Questions at a mixed surface: fitting a minibinder to a ribosomal L23/L25 domain

How does a small protein hold a surface that is oily in one place and charged in the next? That is the problem posed by this site on the human-type ribosomal protein L23/L25 N-terminal domain-containing protein (from Boreoeutheria). Greasy side chains offer a place to bury hydrophobic groups, but acidic and basic residues sit among them, and exposed strand and loop backbone wants hydrogen-bonding partners. The binder is a minibinder of 69 residues. Every structure and outcome here is a computed estimate, not a measurement, and only experiments could confirm it.

Target sequence: VQKKEDATSPNSDGPPKTLRLRRQPKISSKERPRRNQLGHSAIIKFPLTTESAMKKIEDNNTLVFIVDVKANKHQIKQALKKLYDIDVAKVNTSIRPDGEKEAYVRLAPDYDALDVANKIGII

Starting binder sequence: DPFPGWYIEKRVEFEVDGLKVIGYLLRNKDYPTPLTQVKIFDKDGNRYNKPSRKLFFSIFYKALELLKQ

Modelled complex:
Amino acid sequence: VQKKEDATSPNSDGPPKTLRLRRQPKISSKERPRRNQLGHSAIIKFPLTTESAMKKIEDNNTLVFIVDVKANKHQIKQALKKLYDIDVAKVNTSIRPDGEKEAYVRLAPDYDALDVANKIGII
Amino acid sequence: DPFPGWYIEKRVEFEVDGLKVIGYLLRNKDYPTPLTQVKIFDKDGNRYNKPSRKLFFSIFYKALELLKQ
Repeated sequence: VQKKEDATSPNSDGPPKTLRLRRQPKISSKERPRRNQLGHSAIIKFPLTTESAMKKIEDNNTLVFIVDVKANKHQIKQALKKLYDIDVAKVNTSIRPDGEKEAYVRLAPDYDALDVANKIGII
Repeated sequence: DPFPGWYIEKRVEFEVDGLKVIGYLLRNKDYPTPLTQVKIFDKDGNRYNKPSRKLFFSIFYKALELLKQ
């Protein structure tokens, strides 16, 4: 009876001079110069899809997002316009008990919040 | 497709009016609040993109309820 599942063994330990050291082609680190973490998209973190947030979409033509706590209403409106090309009628913000900022984004009457949510992929 | 950094924590499937629905609870380790998404498919397996408003919300709220279990 053999319980040798050490798996497998150590193999050759990895080739010591892994020719694939270029594997650290952390290209990802170089290729992603962080632009998507600094611009307007960094202000809008993600939408909420809780039951109460969905009620806002259903009843009040309003989307709810978690945003950068330092963002003001103007920055939030500009970020949403740039990211999703939507016109915002009004933004109200509130700080959650956990310290994140919620933005309640009421859309202009020409926009339907459910259609916009579907277009931007939150539902 | 979830947002970058988000992963599926739970998945439920159910049917409504002959449509197949998959509900997802998504989490990100950096944020305490999860997200819910649903995908709706017709009987042929194609995405069903235009449910009526009433139907969509009933589907979404049912997914929320099932994902709490």

What does the starting design, the first baseline, put against the target? Its loop residues F3, W6 and Y31 cover target K45, F46, P47 and I122. Its third strand runs past target T49 and G121, and its helix, from R53 to L64, lies over target E51, M54, E58 and L114. Each variant below changes the current baseline and replaces it only if the prediction improves.

What happens when strand and helix change together, with L to A at position 35, T to V at position 36 and L to F at position 64? In the baseline, L35 covers target F46, T36 hydrogen bonds to target T49 through its backbone, and L64 rests on target E51. The variant is predicted to bind more weakly, so the baseline stays. A35 and V36 now only graze target T49, while F64 reaches target T50 and E51. The small alanine probably gives up greasy contact, though the three effects cannot be separated.

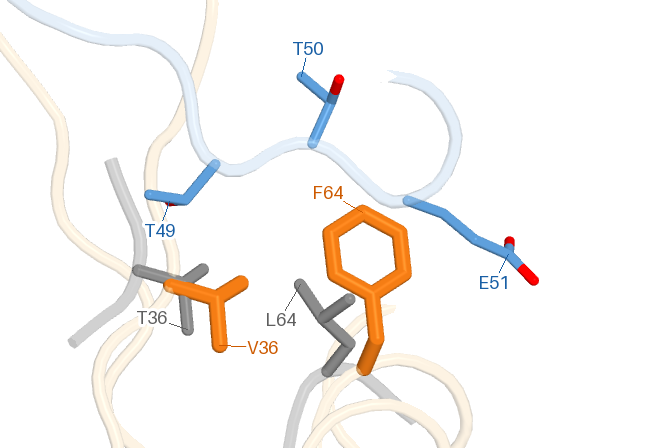
Close-up of L64F and T36V, with the old side chains gray, the new ones orange and target residues T49, T50 and E51 blue. Each close-up shows one of several predicted models, with close polar atoms joined by dashes; only those that persist from model to model count as bonds in the text.

Can the loops take F to P at position 3 and Y to K at position 31, alongside T to I at position 36? F3 touches target P47 and I122, Y31 covers target K45 and F46, and T36 keeps its backbone bond to target T49. The modelled interface deteriorates badly, and the baseline is kept. The model no longer places this binder reliably, so its new contacts cannot be read. One likely contributor is K31, which brings a positive charge towards target K45.

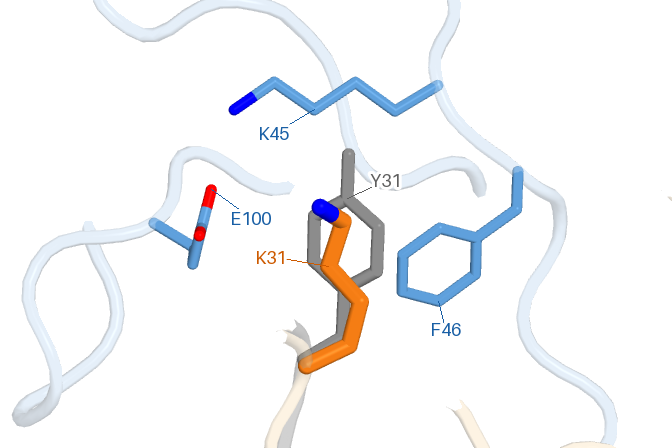
Close-up of Y31K, with the variant laid onto the earlier design's pose, near target residues K45, F46 and E100.

What if T becomes L at position 36, F becomes L at position 56 and Y becomes E at position 61? F56 sits against target M54, L114 and I123; Y61 touches target E51, M54 and K55 and hydrogen bonds to target E58; T36 holds target T49 by its backbone. This variant falls far behind in the prediction, leaving the baseline in place. Again the binder has no dependable placement. E61 would add negative charge near target E51 and E58, a plausible part of the trouble.

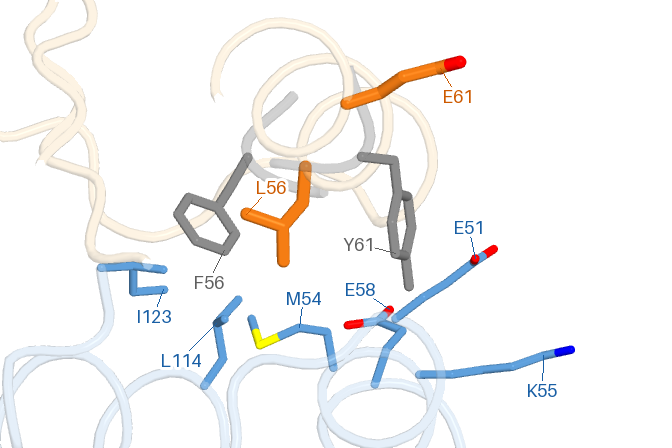
Close-up of F56L and Y61E beside target residues E51, M54, K55, E58, L114 and I123.

Does one extra carbon matter at position 38, V to I? V38, on the third strand, only brushes target I123. The prediction is essentially unchanged, and the baseline stands. I38 makes the same light contact, as might be expected of two similar greasy side chains.

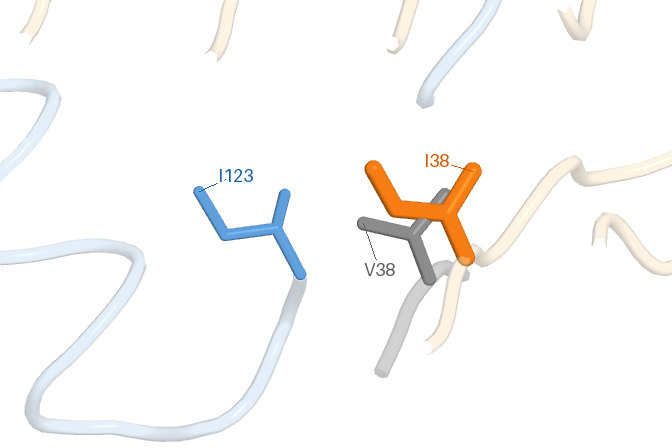
Close-up of V38I near target residue I123.

How does the loop respond to W to F at position 6? W6 lies against target F46. The variant is predicted to bind more tightly and becomes the new baseline. F6 still covers target F46, P2 gains target P47 and G121, and F3 gains target T49, while Y61 loses target E51. The smaller aromatic ring may let the neighbouring loop residues sit closer.

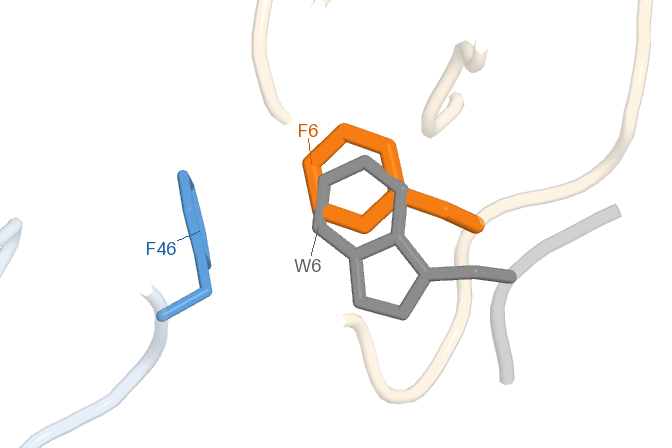
Close-up of W6F beside target residue F46.

Does V to I at position 38 behave differently on this new baseline? V38 now grazes target I122 and I123. The outcome is level with the baseline, which is retained. I38 makes fuller contact with target I123, but F60 loses target T49, so the gain and loss may offset each other.

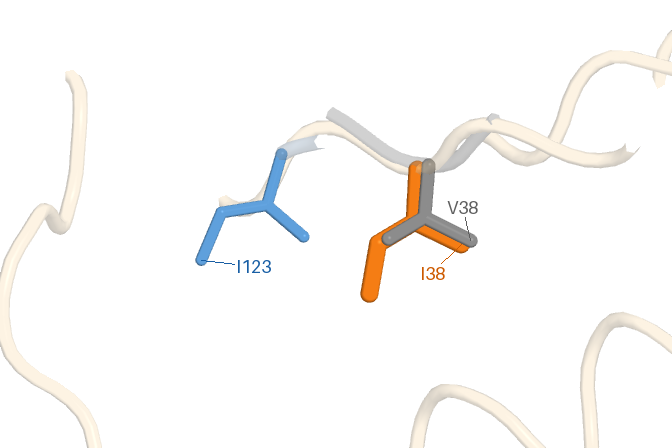
Close-up of V38I on the later baseline, near target residue I123.

Can P to V at position 2, F to L at position 3 and Y to M at position 61 be combined? P2 touches target P47, I120 and G121, F3 touches target P47 and T49, and Y61 meets target M54 and hydrogen bonds to target E58. The mutations together are predicted to destabilize the complex strongly, and the baseline remains. V2 and L3 lose lasting contact with the target, and M61 keeps target M54 but not the bond to target E58. Methionine has no hydroxyl group to replace tyrosine's, which may be part of the cost.

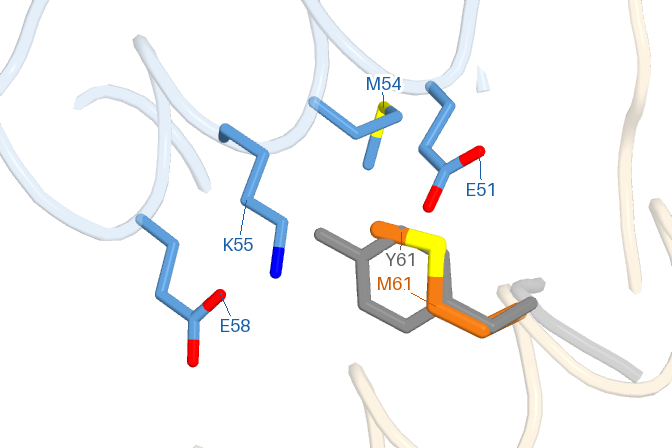
Close-up of Y61M beside target residues E51, M54, K55 and E58.

Is the threonine side chain needed at position 36, or will T to I do? T36 hydrogen bonds to target T49 through its backbone. The variant matches the baseline in the prediction and is not carried forward. I36 makes the same bond, which fits an interaction that does not depend on the side chain.

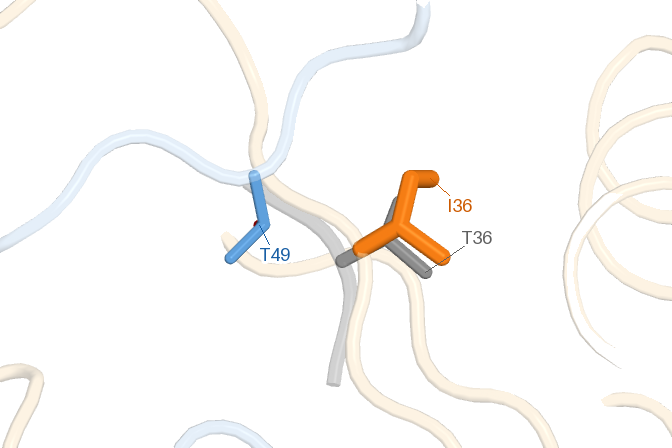
Close-up of T36I near target residue T49.

And what of Q to R at position 37? The side chain of Q37 hydrogen bonds to the backbone of target G121. The predicted strength barely moves, so the baseline holds. R37 bonds to the same backbone; both side chains are polar enough for the job, and the added charge brings no visible benefit.

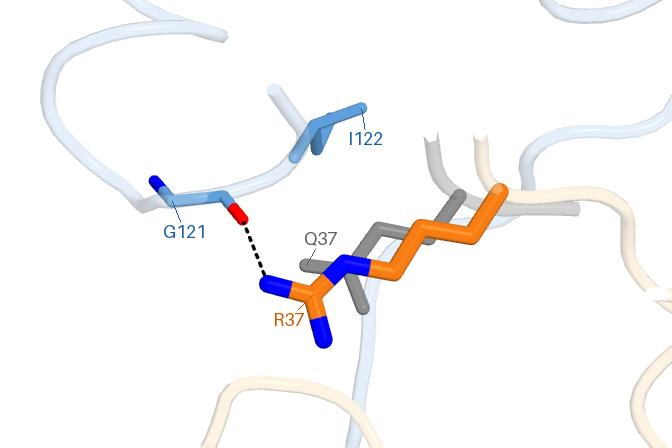
Close-up of Q37R beside target residues G121 and I122.

What do F to M at position 3, Y to I at position 31 and T to I at position 36 do together? F3 touches target P47 and T49, Y31 spans target F46, L48, I66 and E100, and T36 has its backbone bond to target T49. The variant comes out far behind in the prediction, and the baseline is unchanged. M3 keeps only target P47 and I31 only target F46, while I36 keeps its bond. P2 also leaves the target. Since T36I alone made no difference, the loss probably lies with the two aromatic residues, singly or jointly.

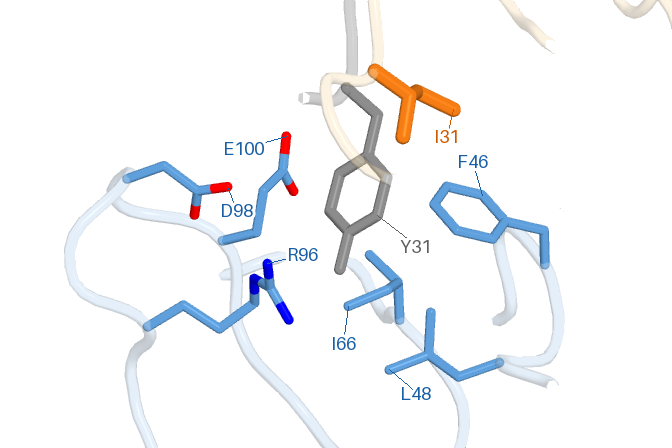
Close-up of Y31I among target residues F46, L48, I66, R96, D98 and E100.

What does a negative charge do at position 33, T to E? T33 sits in a loop and only skims target T50 and R96. The modelled interface improves, and this variant becomes the baseline. E33 forms a salt bridge with target R96, though it also comes near the like charge of target D98. The attraction between opposite charges likely outweighs that repulsion.

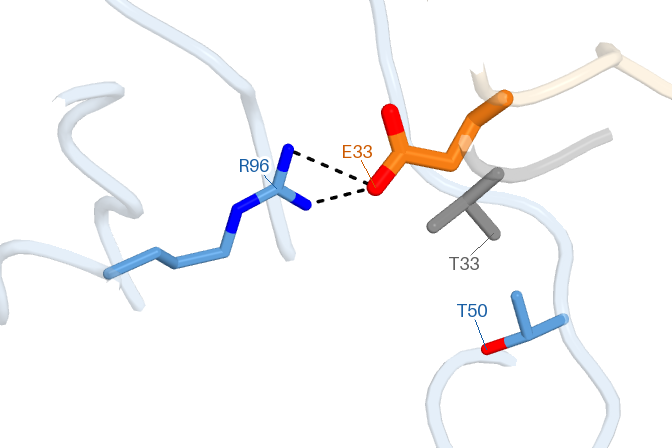
Close-up of T33E near target residues T50 and R96.

Would a larger greasy group help at position 51, P to F? P51 rests on target I123 from a loop. The variant is predicted to bind more weakly, and the baseline stays. F51 still covers target I123 and F57 gains target L114, but I40 loses target I123. The bulkier ring may crowd out I40, though the contacts alone do not settle it.

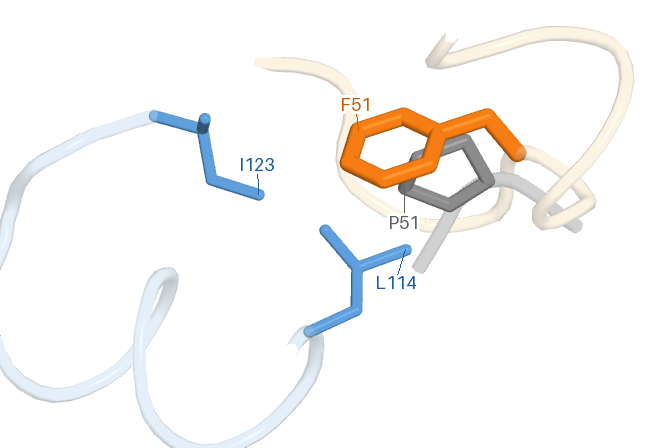
Close-up of P51F beside target residues L114 and I123.

Must position 6 be aromatic, or can F become I? F6 lies on target F46. The mutation is predicted to destabilize the complex severely, so the baseline is retained. I6 makes no lasting contact with the target, and F3 and P2 also lose target G121. Isoleucine is greasy but has no aromatic ring, which seems to matter beside target F46.

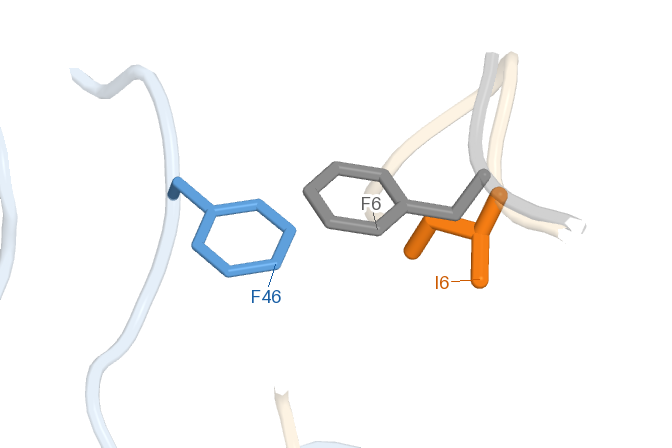
Close-up of F6I near target residue F46.

Does the same question arise in the helix, with F to L at position 60? F60 touches target T49 and M54. This variant is predicted to bind far more weakly, and the baseline is kept. L60 still meets target M54 but not T49; F3 loses target I120 and L35 loses target F46. Leucine is smaller and lacks the ring, so it probably fills this spot less well.

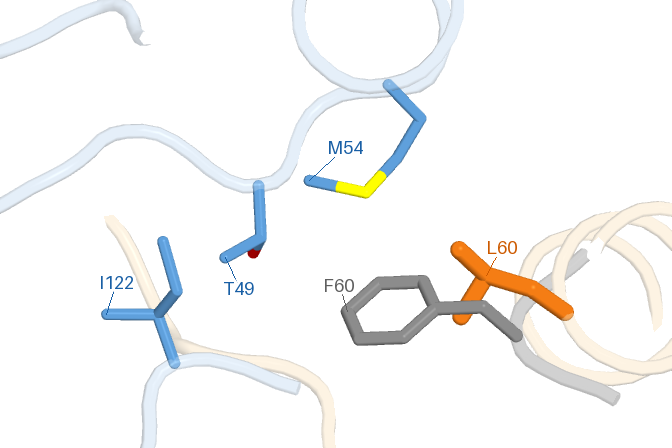
Close-up of F60L beside target residues T49, M54 and I122.

What comes of D to P at position 1, V to I at position 38 and F to S at position 56? D1 has no lasting target contact, V38 pairs with target I122 backbone to backbone and touches target I123, and F56 covers target M54, L114 and I123. The variant comes out ahead in the prediction and becomes the baseline. P1 still touches nothing, I38 keeps both contacts, and S56 keeps only target L114. F57 gains target L114 and F60 gains target I123, perhaps because the smaller serine leaves them room. Credit cannot be assigned, though V38I alone was neutral on earlier baselines.

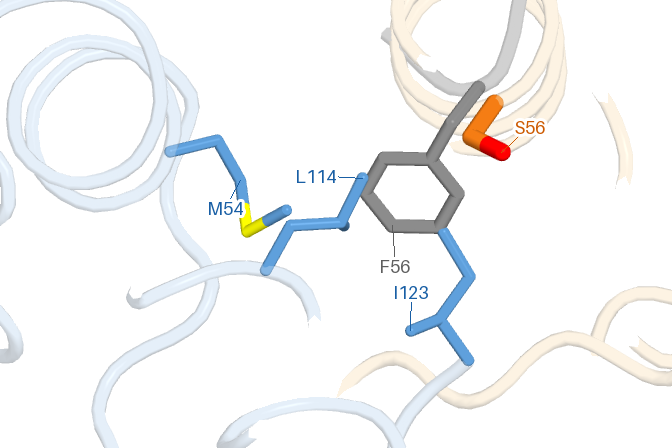
Close-up of F56S among target residues M54, L114 and I123.

How much bulk can position 38 hold, if I becomes W? I38 pairs with the backbone of target I122 and touches target I123. The modelled interface deteriorates sharply, and the baseline stands. W38 still reaches target I123, but the backbone pairing is gone and F60 loses target I123. Tryptophan is probably too large here.

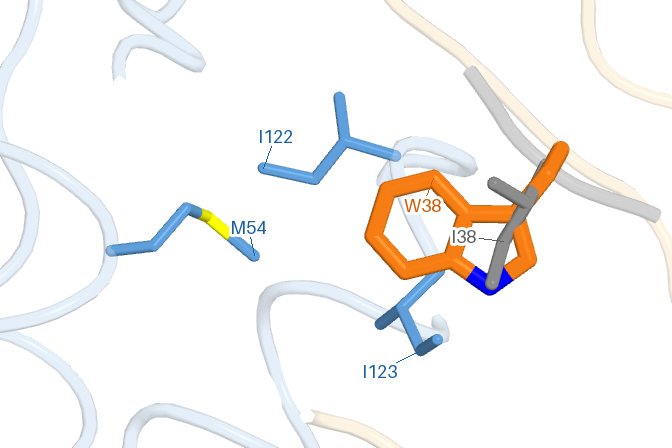
Close-up of I38W near target residues M54, I122 and I123.

Can E to Y at position 33 be joined with E in place of Y at position 61 and of L at position 64? E33 touches target F46 and L48 and has its salt bridge to target R96; Y61 touches target E51, M54 and K55 and bonds to target E58; L64 rests on target E51. Together they are predicted to weaken binding greatly, so the baseline is not replaced. Y33 hydrogen bonds to target R96 and D98, but E61 loses the target and E64 merely grazes target T49. Two new negative charges near target E51 and E58 are a likely, though unproven, cause.

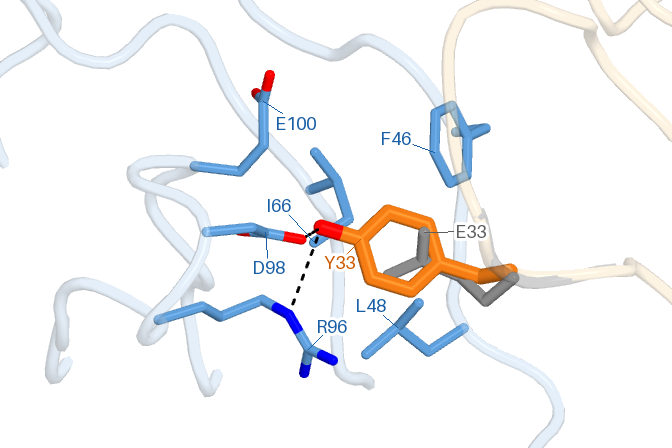
Close-up of E33Y among target residues F46, L48, I66, R96, D98 and E100.

Which design leads at the end? It is the variant with P1, I38 and S56, which also carries F6 and E33, and it is predicted to bind far more tightly than the starting design.

Best design sequence: PPFPGFYIEKRVEFEVDGLKVIGYLLRNKDYPEPLTQIKIFDKDGNRYNKPSRKLSFSIFYKALELLKQ

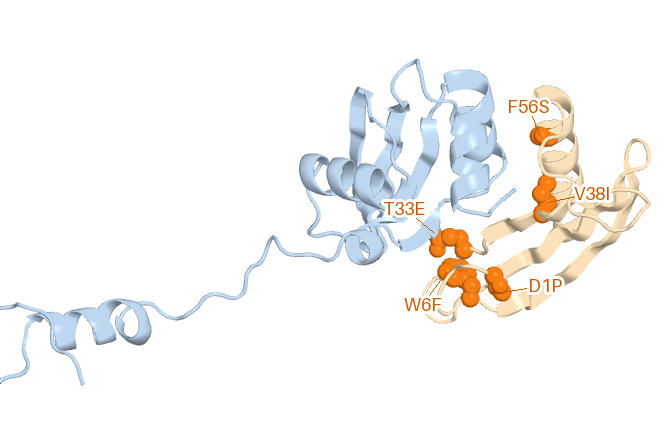
The whole final complex, with the target pale blue, the binder pale orange and the side chains that differ from the start shown as orange spheres.

What, then, does this target want from a binder? The predictions favor an aromatic residue at position 6 against target F46, with phenylalanine ahead of tryptophan and isoleucine far behind. They favor phenylalanine at position 60, where leucine alone costs much. At position 33 they favor glutamate, which pairs with target R96. Position 38 suits a modest greasy side chain, valine or isoleucine, but not tryptophan. Position 36 works through its backbone and accepts threonine or isoleucine, while position 37 needs a polar side chain that can reach the backbone of target G121, either glutamine or arginine. Proline looks better than phenylalanine at position 51.

Other lessons are less certain because the mutations came in groups. Keeping F3, Y31 and Y61 looks wise, since every variant that replaced any of them fell far behind, but none was tested alone. L35 and L64 also look worth keeping, on thinner evidence. Serine at position 56 appears only within a successful group, so its own value is open. What the predictions advise avoiding is the loss of aromatic rings at positions 6 and 60, excess bulk at positions 38 and 51, and, more tentatively, new negative charge facing target E51 and E58 or positive charge facing target K45.